Nanobody design against a YaeQ family protein

The target is a YaeQ family protein from Pseudoalteromonas, possibly a single domain of it: MADLFVFKVRMNIADLFHHAHHQEVFTAALQKAETLEHFVLKLIGFCGLSYLDNVHWLGVREKNQPDVWLENALGQIDVALYVGEPSLSELQKYRKHANKVVCLVADADAWYKDLAPHLIAMQDIRIFSLSADFVSQLAGALSRSLHWDVVIDNGVISVSDKADYYQSEIIKLH

The starting nanobody, numbered sequentially rather than by an antibody scheme: DVQLQESGGGLVQAGGSLRLSCAASGSLSSYFYTGWWRQAPGKEREFVARINPDGDTELADSVKGRFTISIDSAENTLALQMNRLKPEDTAVYYCFAADFLDYWGQGTQVTVSS

Modelled complex:
Amino acid sequence: MADLFVFKVRMNIADLFHHAHHQEVFTAALQKAETLEHFVLKLIGFCGLSYLDNVHWLGVREKNQPDVWLENALGQIDVALYVGEPSLSELQKYRKHANKVVCLVADADAWYKDLAPHLIAMQDIRIFSLSADFVSQLAGALSRSLHWDVVIDNGVISVSDKADYYQSEIIKLH
Amino acid sequence: DVQLQESGGGLVQAGGSLRLSCAASGSLSSYFYTGWWRQAPGKEREFVARINPDGDTELADSVKGRFTISIDSAENTLALQMNRLKPEDTAVYYCFAADFLDYWGQGTQVTVSS
């Protein structure tokens, strides 16, 4: 079997509420057909949930499988985060497998505009958007050995690598 | 947007009790956590308690055994029952809710006299 691209990841993550700073060190493979932008969003999704206990994400990408998820004490999926722009039909399937569904997107105005009328009664769905430029810049700066200092504070995510600093607002669409 | 409104603060003697409530414009059960922080004059905000929709709770060590956090899903309110209050519990208490972002109320003053 041909090897997938593999990243050695080190992230120092400061959480929103000043309770803890996390260091996360792991190896993550770029999945078949996964774009670098999708991978960056997956890392960001992990960062946004990582101050919570029992966060999982290191799986093979499968249909309806969340990119990042949080389990409750009963082992049920409490929060399931998906990177990308699912159809309404896909969202309805995701809702059956988790108590809460989060979509993390980058400047997906057209997708959201079409979807929004169908979501009005769905309080178990959250949609957050980052700047596409932020995601593209991070994706373009990726190396096989990642060293990120991540701060999420006041609705802004900031990432520093060895050379540069990147920042995006986190916009709640739904 | 989420709007959070605290109530139930006031002046109480040491050893007394207060019950804080937080009303929300959106469903509290839809968040990852809801809870309470406090800030005394000249100090940084301090975590007090949080609860997730499944009822799992976490309390700061300084309030364990004295404070209880709960959600009333029917009324869509978050409550903080504060017993055996001490002067060091004096602070503005803020309700919060969190998903990928955090949302804060305006705060309610709790003052515990000797």

Every structure and effect described here comes from comparing computed models of the complex, and none is measured.

The first trial puts phenylalanine in place of Leu101 in the binder's CDR3, and is predicted to be damaging. Leucine rests against the target's Phe128 and Ile170, whereas the phenylalanine variant cannot be placed reliably on the target. Both side chains are hydrophobic, so the difficulty may lie in fitting a larger, rigid ring. The starting design remains the parent sequence, the best so far and the basis for the next mutation.

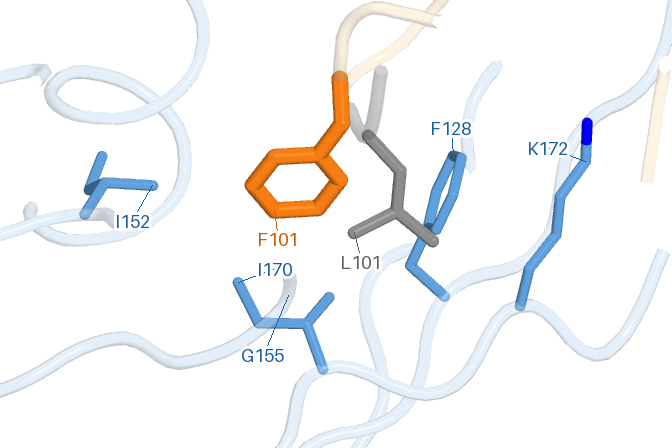
Phenylalanine in place of Leu101 near target Phe128 and Ile170, with the old side chain gray, the new one orange and target residues blue. Throughout, dashed lines are the polar contacts of just the one model drawn; the text counts only contacts that most of the models share.

Alanine in place of Asp102, also in CDR3, is predicted to be advantageous. Either residue lies against the target's Phe17, but with alanine the binder's Leu101 also reaches that ring and forms a backbone hydrogen bond to target His18. Elsewhere, binder Trp104 leaves Phe17, and binder Asp54 no longer sits close to the like charge of target Asp78. A methyl group probably suits the aromatic surface better than a carboxylate does. Ala102 joins the parent sequence.

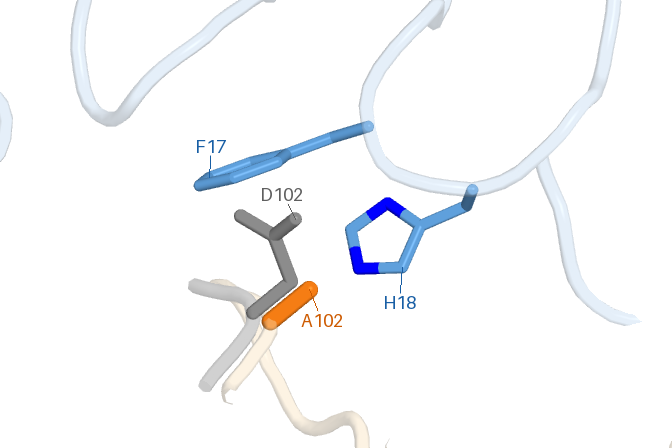
Alanine in place of Asp102, beside target Phe17 and His18.

In CDR1, phenylalanine in place of Tyr31 is predicted to be damaging. Both rings only graze the target's Lys100 and Arg126, so the contacts do not explain why removing the hydroxyl matters. Tyrosine is kept.

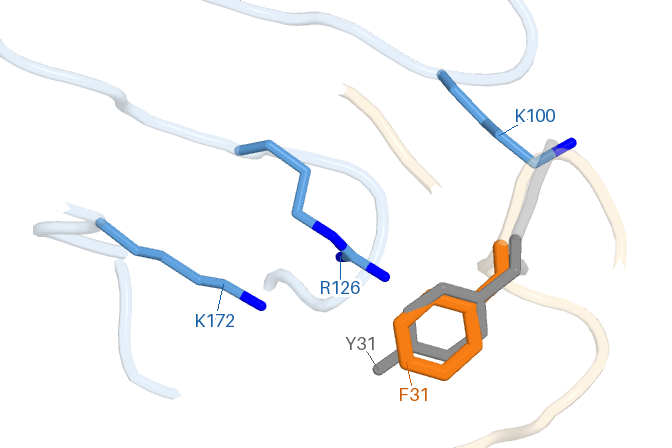
Phenylalanine in place of Tyr31, with target Lys100 and Arg126.

The next trial, histidine in place of Phe32 in CDR1, is predicted to be damaging. Phenylalanine nestles among the target's Leu49, Leu52, Val79 and Lys100. Histidine keeps Leu52 and Val79 and adds a hydrogen bond to target Tyr51, but gives up the others. In CDR3, Asp99 and Leu101 lose their packing against target Arg126 and Phe17 respectively, although binder Trp104 returns to Phe17. The new hydrogen bond apparently cannot make up for a more polar ring in a largely hydrophobic patch, and Phe32 stays.

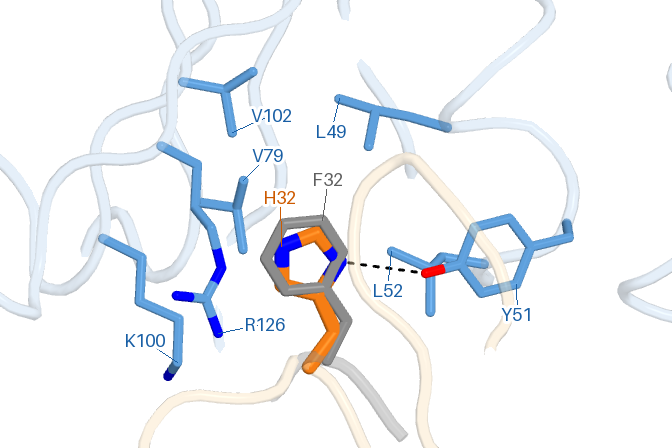
Histidine in place of Phe32, among target Leu49, Tyr51, Leu52, Val79 and Lys100.

Isoleucine in place of Tyr31 is predicted to be severely damaging. Tyrosine brushes the target's Lys100 and Arg126, while isoleucine brushes only Lys100. The binder's Ser30 loses its backbone hydrogen bond to Arg126, its Tyr33 shifts from target Leu52 toward His18, and its Trp37 leaves target His19. Binder Phe32 and Trp104 gain contact with target Tyr51 and Phe17 respectively. Such scattered changes suggest that tyrosine helps position CDR1, and the parent sequence retains it.

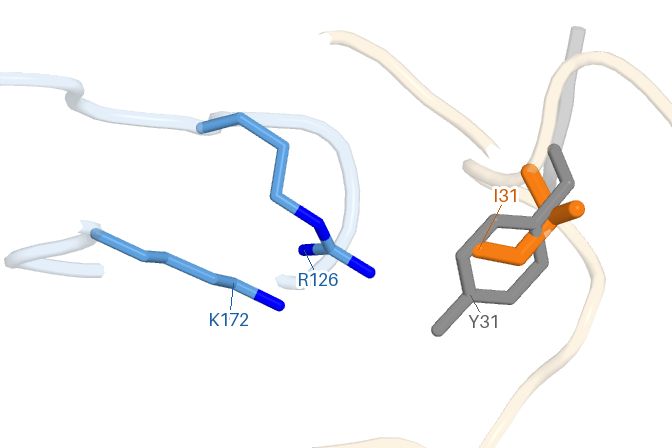
Isoleucine in place of Tyr31, with target Arg126 and Lys172.

At the end of CDR3, glutamate in place of Tyr103 is predicted to be damaging. Tyrosine makes a hydrogen bond to the target's Lys172. Glutamate might seem a natural partner for lysine, but it scarcely reaches this one, and binder Asp99 also loses its packing against target Arg126. The shorter side chain probably cannot put its charge where the tyrosine hydroxyl sits. The mutation is dropped.

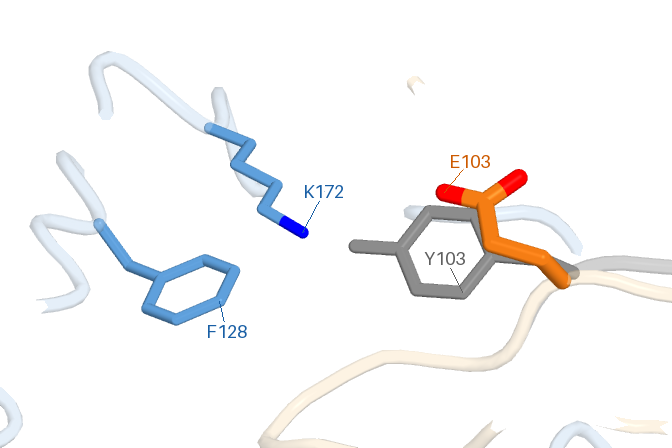
Glutamate in place of Tyr103, near target Phe128 and Lys172.

Arginine in place of Phe32 is predicted to be highly damaging. The ring's contacts with target Leu49, Leu52, Val79 and Lys100 give way to a model too uncertain to interpret. A charged group is likely costly to bury among these residues, and Lys100 could repel it. The parent sequence is unchanged.

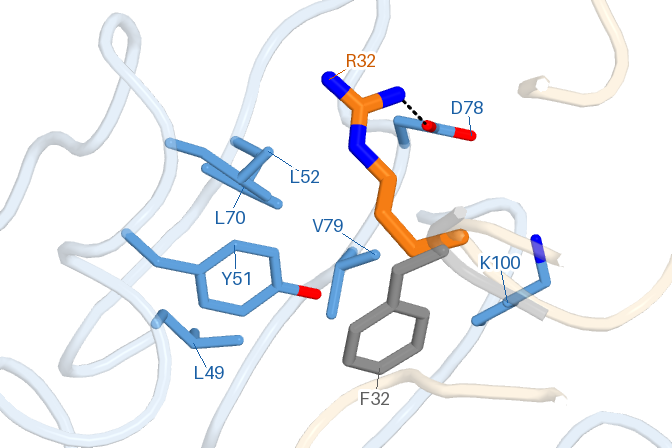
Arginine in place of Phe32, with target Leu49, Leu52, Val79 and Lys100.

The opposite charge, glutamate in place of Phe32, is also predicted to be severely damaging. Again no dependable binding arrangement emerges, even with the target's Lys100 available as a possible partner. Taken with histidine and arginine, this suggests that the patch around target Leu49, Leu52 and Val79 favors a nonpolar side chain and accommodates neither charge. Phenylalanine is retained.

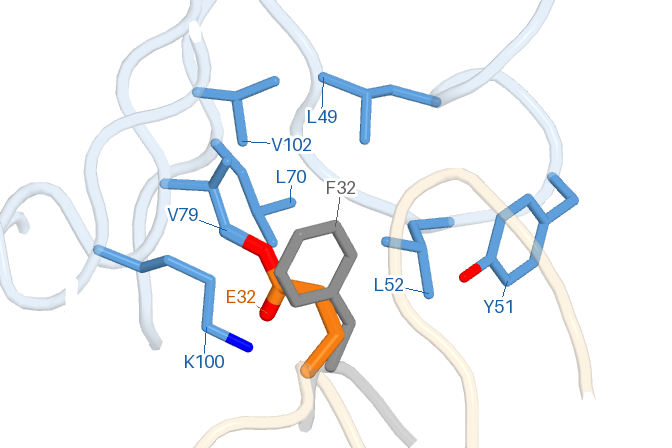
Glutamate in place of Phe32, with target Leu49, Leu52, Val79 and Lys100.

Tryptophan in place of Tyr33 in CDR1 is predicted to be tolerated, with essentially no change. Tyrosine contacts the target's Tyr51 and Leu52, and tryptophan keeps only Leu52. The binder's Tyr31 settles against target Arg126, but its Asp54 moves back near the negative charge of target Asp78. These gains and losses may roughly cancel. The larger ring brings no net benefit and is not carried forward.

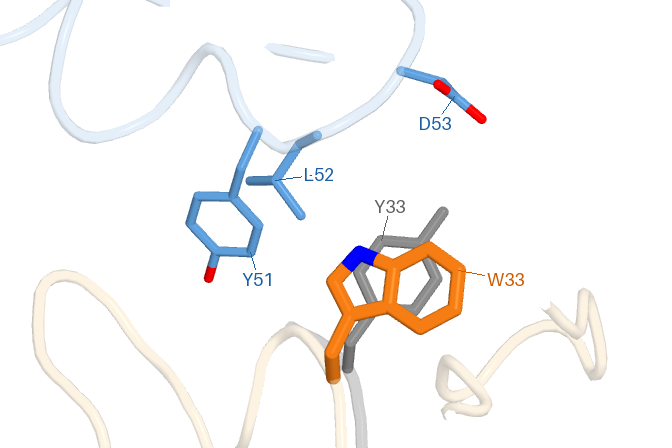
Tryptophan in place of Tyr33, next to target Tyr51 and Leu52.

In CDR3, leucine in place of Ala98 is predicted to be very damaging. Alanine makes only light contact with the target's His18 and Tyr51, while leucine presses against His18. The binder's Leu101 then loses both its backbone hydrogen bond to His18 and its contact with target Phe17, which binder Trp104 touches again. The extra bulk seems to displace the loop, undoing contacts that arrived with Ala102. Ala98 stays.

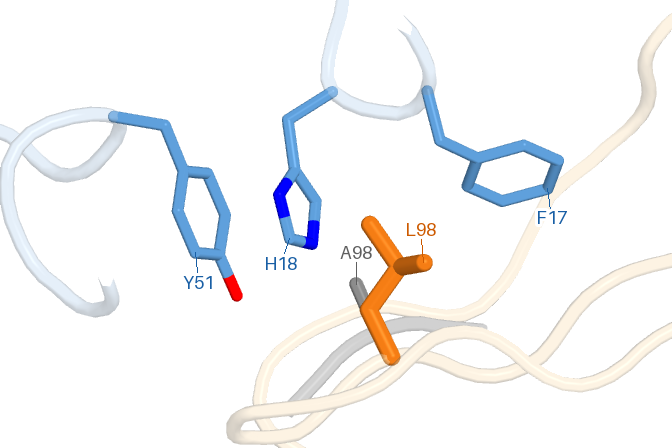
Leucine in place of Ala98, with target Phe17, His18 and Tyr51.

A trial in CDR2 puts histidine in place of Asp54, and the mutation is predicted to be damaging. Aspartate skims the target's Asn72 and Ala73, whereas histidine forms a hydrogen bond to target Asp78. Trading an acid for a hydrogen bond donor near Asp78 looks favorable, so the contacts leave this result unexplained. The parent sequence keeps aspartate.

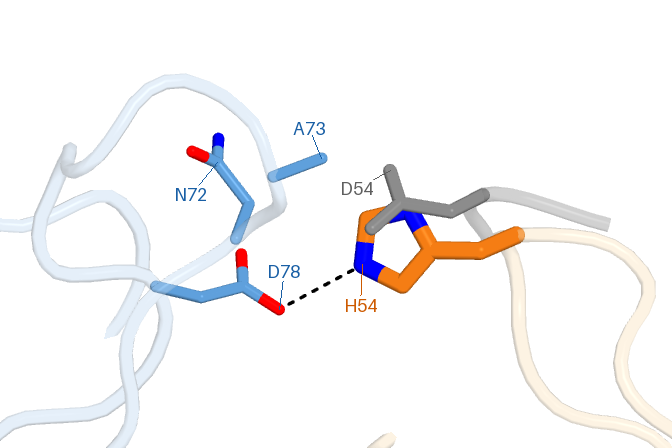
Histidine in place of Asp54, near target Asn72, Ala73 and Asp78.

Leucine in place of Phe100 in CDR3 is predicted to be advantageous. Phenylalanine occupies a hydrophobic pocket lined by the target's Gly45, Gly48, Leu49, Leu81, Leu104, Phe128 and Ile170. Leucine touches less of it, mainly Leu49 and Phe128, while binder Phe32 gains contact with target Tyr51. The smaller, more flexible side chain may fit with less strain while remaining nonpolar, so a broader set of contacts need not mean a better fit. Leu100 enters the parent sequence alongside Ala102.

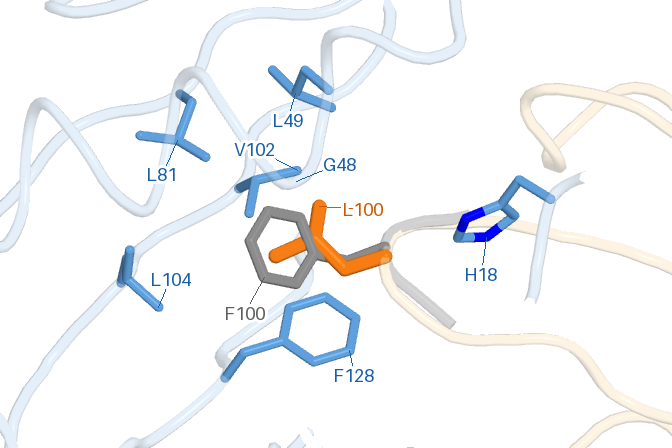
Leucine in place of Phe100, among target Gly48, Leu49, Leu81, Leu104 and Phe128.

Back in CDR1, valine in place of Tyr33 is predicted to be advantageous. Valine keeps tyrosine's contact with the target's Tyr51 but not with Leu52. Binder Phe32 lets go of Tyr51, and binder Asp54 now sits snugly against target Asn72 and Ala73. Since tryptophan offers no gain here either, a large ring seems unnecessary, and a compact side chain may let CDR2 approach more closely. Val33 is carried forward.

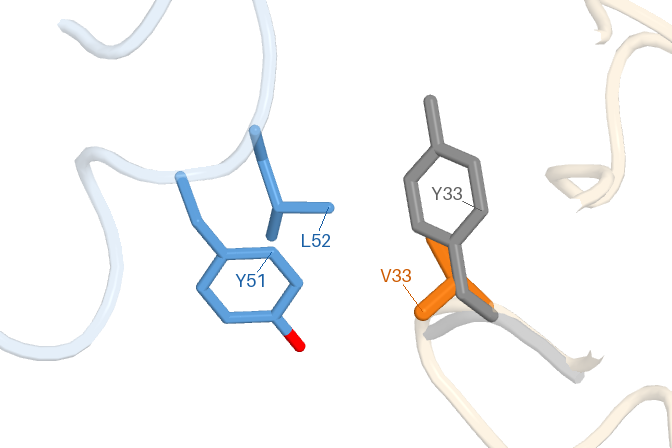
Valine in place of Tyr33, beside target Tyr51 and Leu52.

Glutamine in place of Leu100 is predicted to be severely damaging. In the current parent sequence, leucine lies against the target's Gly48, Leu49 and Phe128, but the glutamine variant finds no convincing position on the target. The two residues are similar in size, which points to the polar amide as a poor match for this pocket. Leucine is kept.

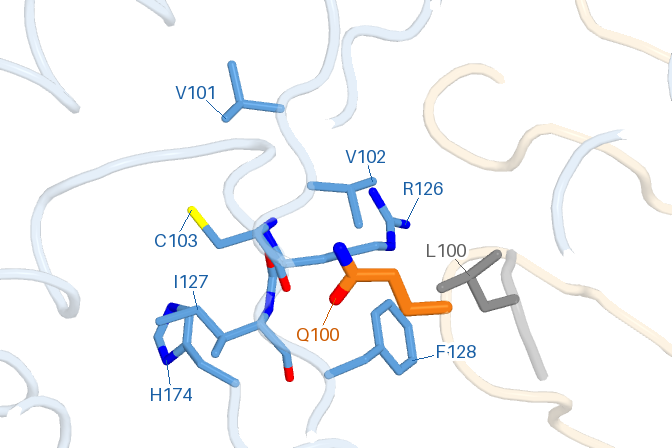
Glutamine in place of Leu100, with the variant overlaid on the parent sequence's pose and target Val102, Arg126 and Phe128 drawn.

With serine in place of Leu100, the effect is again predicted to be highly damaging. Leucine's contacts with target Gly48, Leu49 and Phe128 are replaced by an unreliable model of the complex. Serine is both small and polar, and would probably leave the pocket poorly filled. The benefit of going from phenylalanine to leucine thus appears to depend on keeping substantial hydrophobic bulk. Leu100 remains.

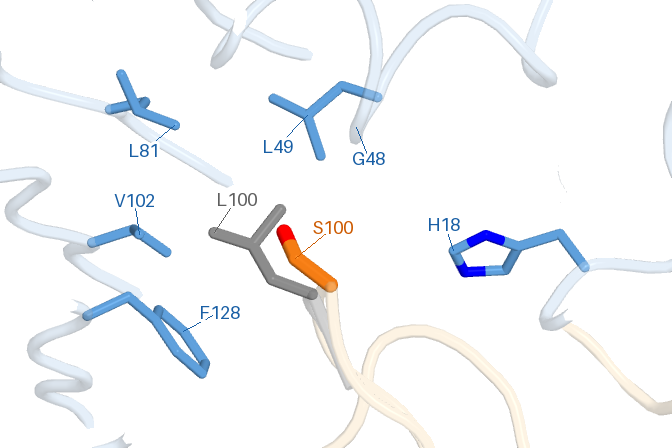
Serine in place of Leu100, with target Gly48, Leu49 and Phe128.

Valine in place of Tyr31 is predicted to be very damaging. Tyrosine by now lies firmly against the target's Arg126, whereas valine makes only glancing contact with Arg126 and Lys100. Binder Asp54 also loses its contact with target Ala73. Both branched aliphatic replacements carry a large penalty and phenylalanine a more moderate one, suggesting that the ring matters and the hydroxyl contributes too. Tyr31 is retained.

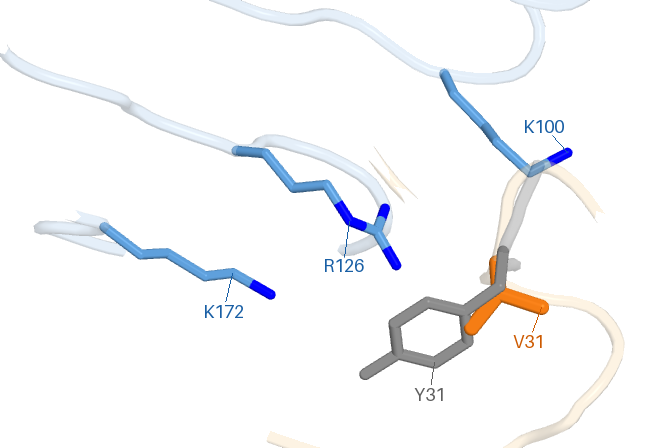
Valine in place of Tyr31, near target Lys100 and Arg126.

The best design overall carries valine in place of Tyr33, leucine in place of Phe100 and alanine in place of Asp102. It is predicted to be strongly advantageous relative to the starting design, with a confidently modelled interface.

Its sequence is: DVQLQESGGGLVQAGGSLRLSCAASGSLSSYFVTGWWRQAPGKEREFVARINPDGDTELADSVKGRFTISIDSAENTLALQMNRLKPEDTAVYYCFAADLLAYWGQGTQVTVSS

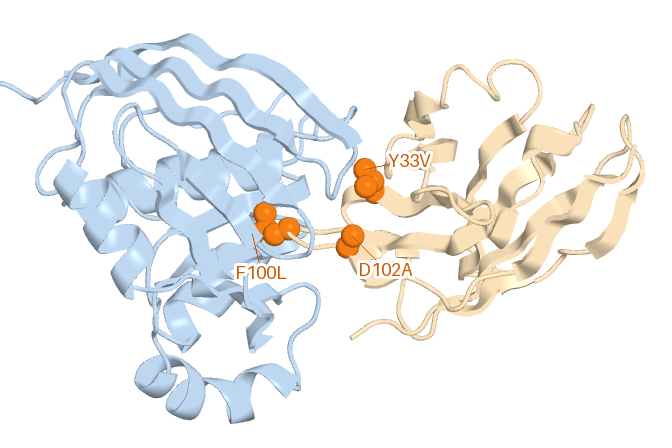
The whole final complex, with the target pale blue, the binder pale orange and the side chains that differ from the start as orange spheres.

For this target, the predictions favor hydrophobic anchors of the right size. Binder Phe32 covers the patch around target Leu49, Leu52 and Val79, and Leu100 sits against Gly48, Leu49 and Phe128. Beside it, Leu101 contacts target Phe17, Phe128 and Ile170, with a backbone hydrogen bond to His18. Small nonpolar residues are preferred around these anchors, with valine at binder position 33 and alanine at 98 and 102.

The modelled interface also has a polar side. Binder Tyr31 lies against target Arg126, Tyr103 hydrogen bonds to Lys172, and Asp54 hydrogen bonds to the backbone of Ala73. Each is favored over the replacements tried. Binder Asp99 forms salt bridges with target Arg126 and Lys172, though no trial tests it directly. The predictions argue against polar or charged side chains at binder positions 32 and 100, extra bulk at 98 and 101, an acid at 102 or 103, and giving up the tyrosine at 31.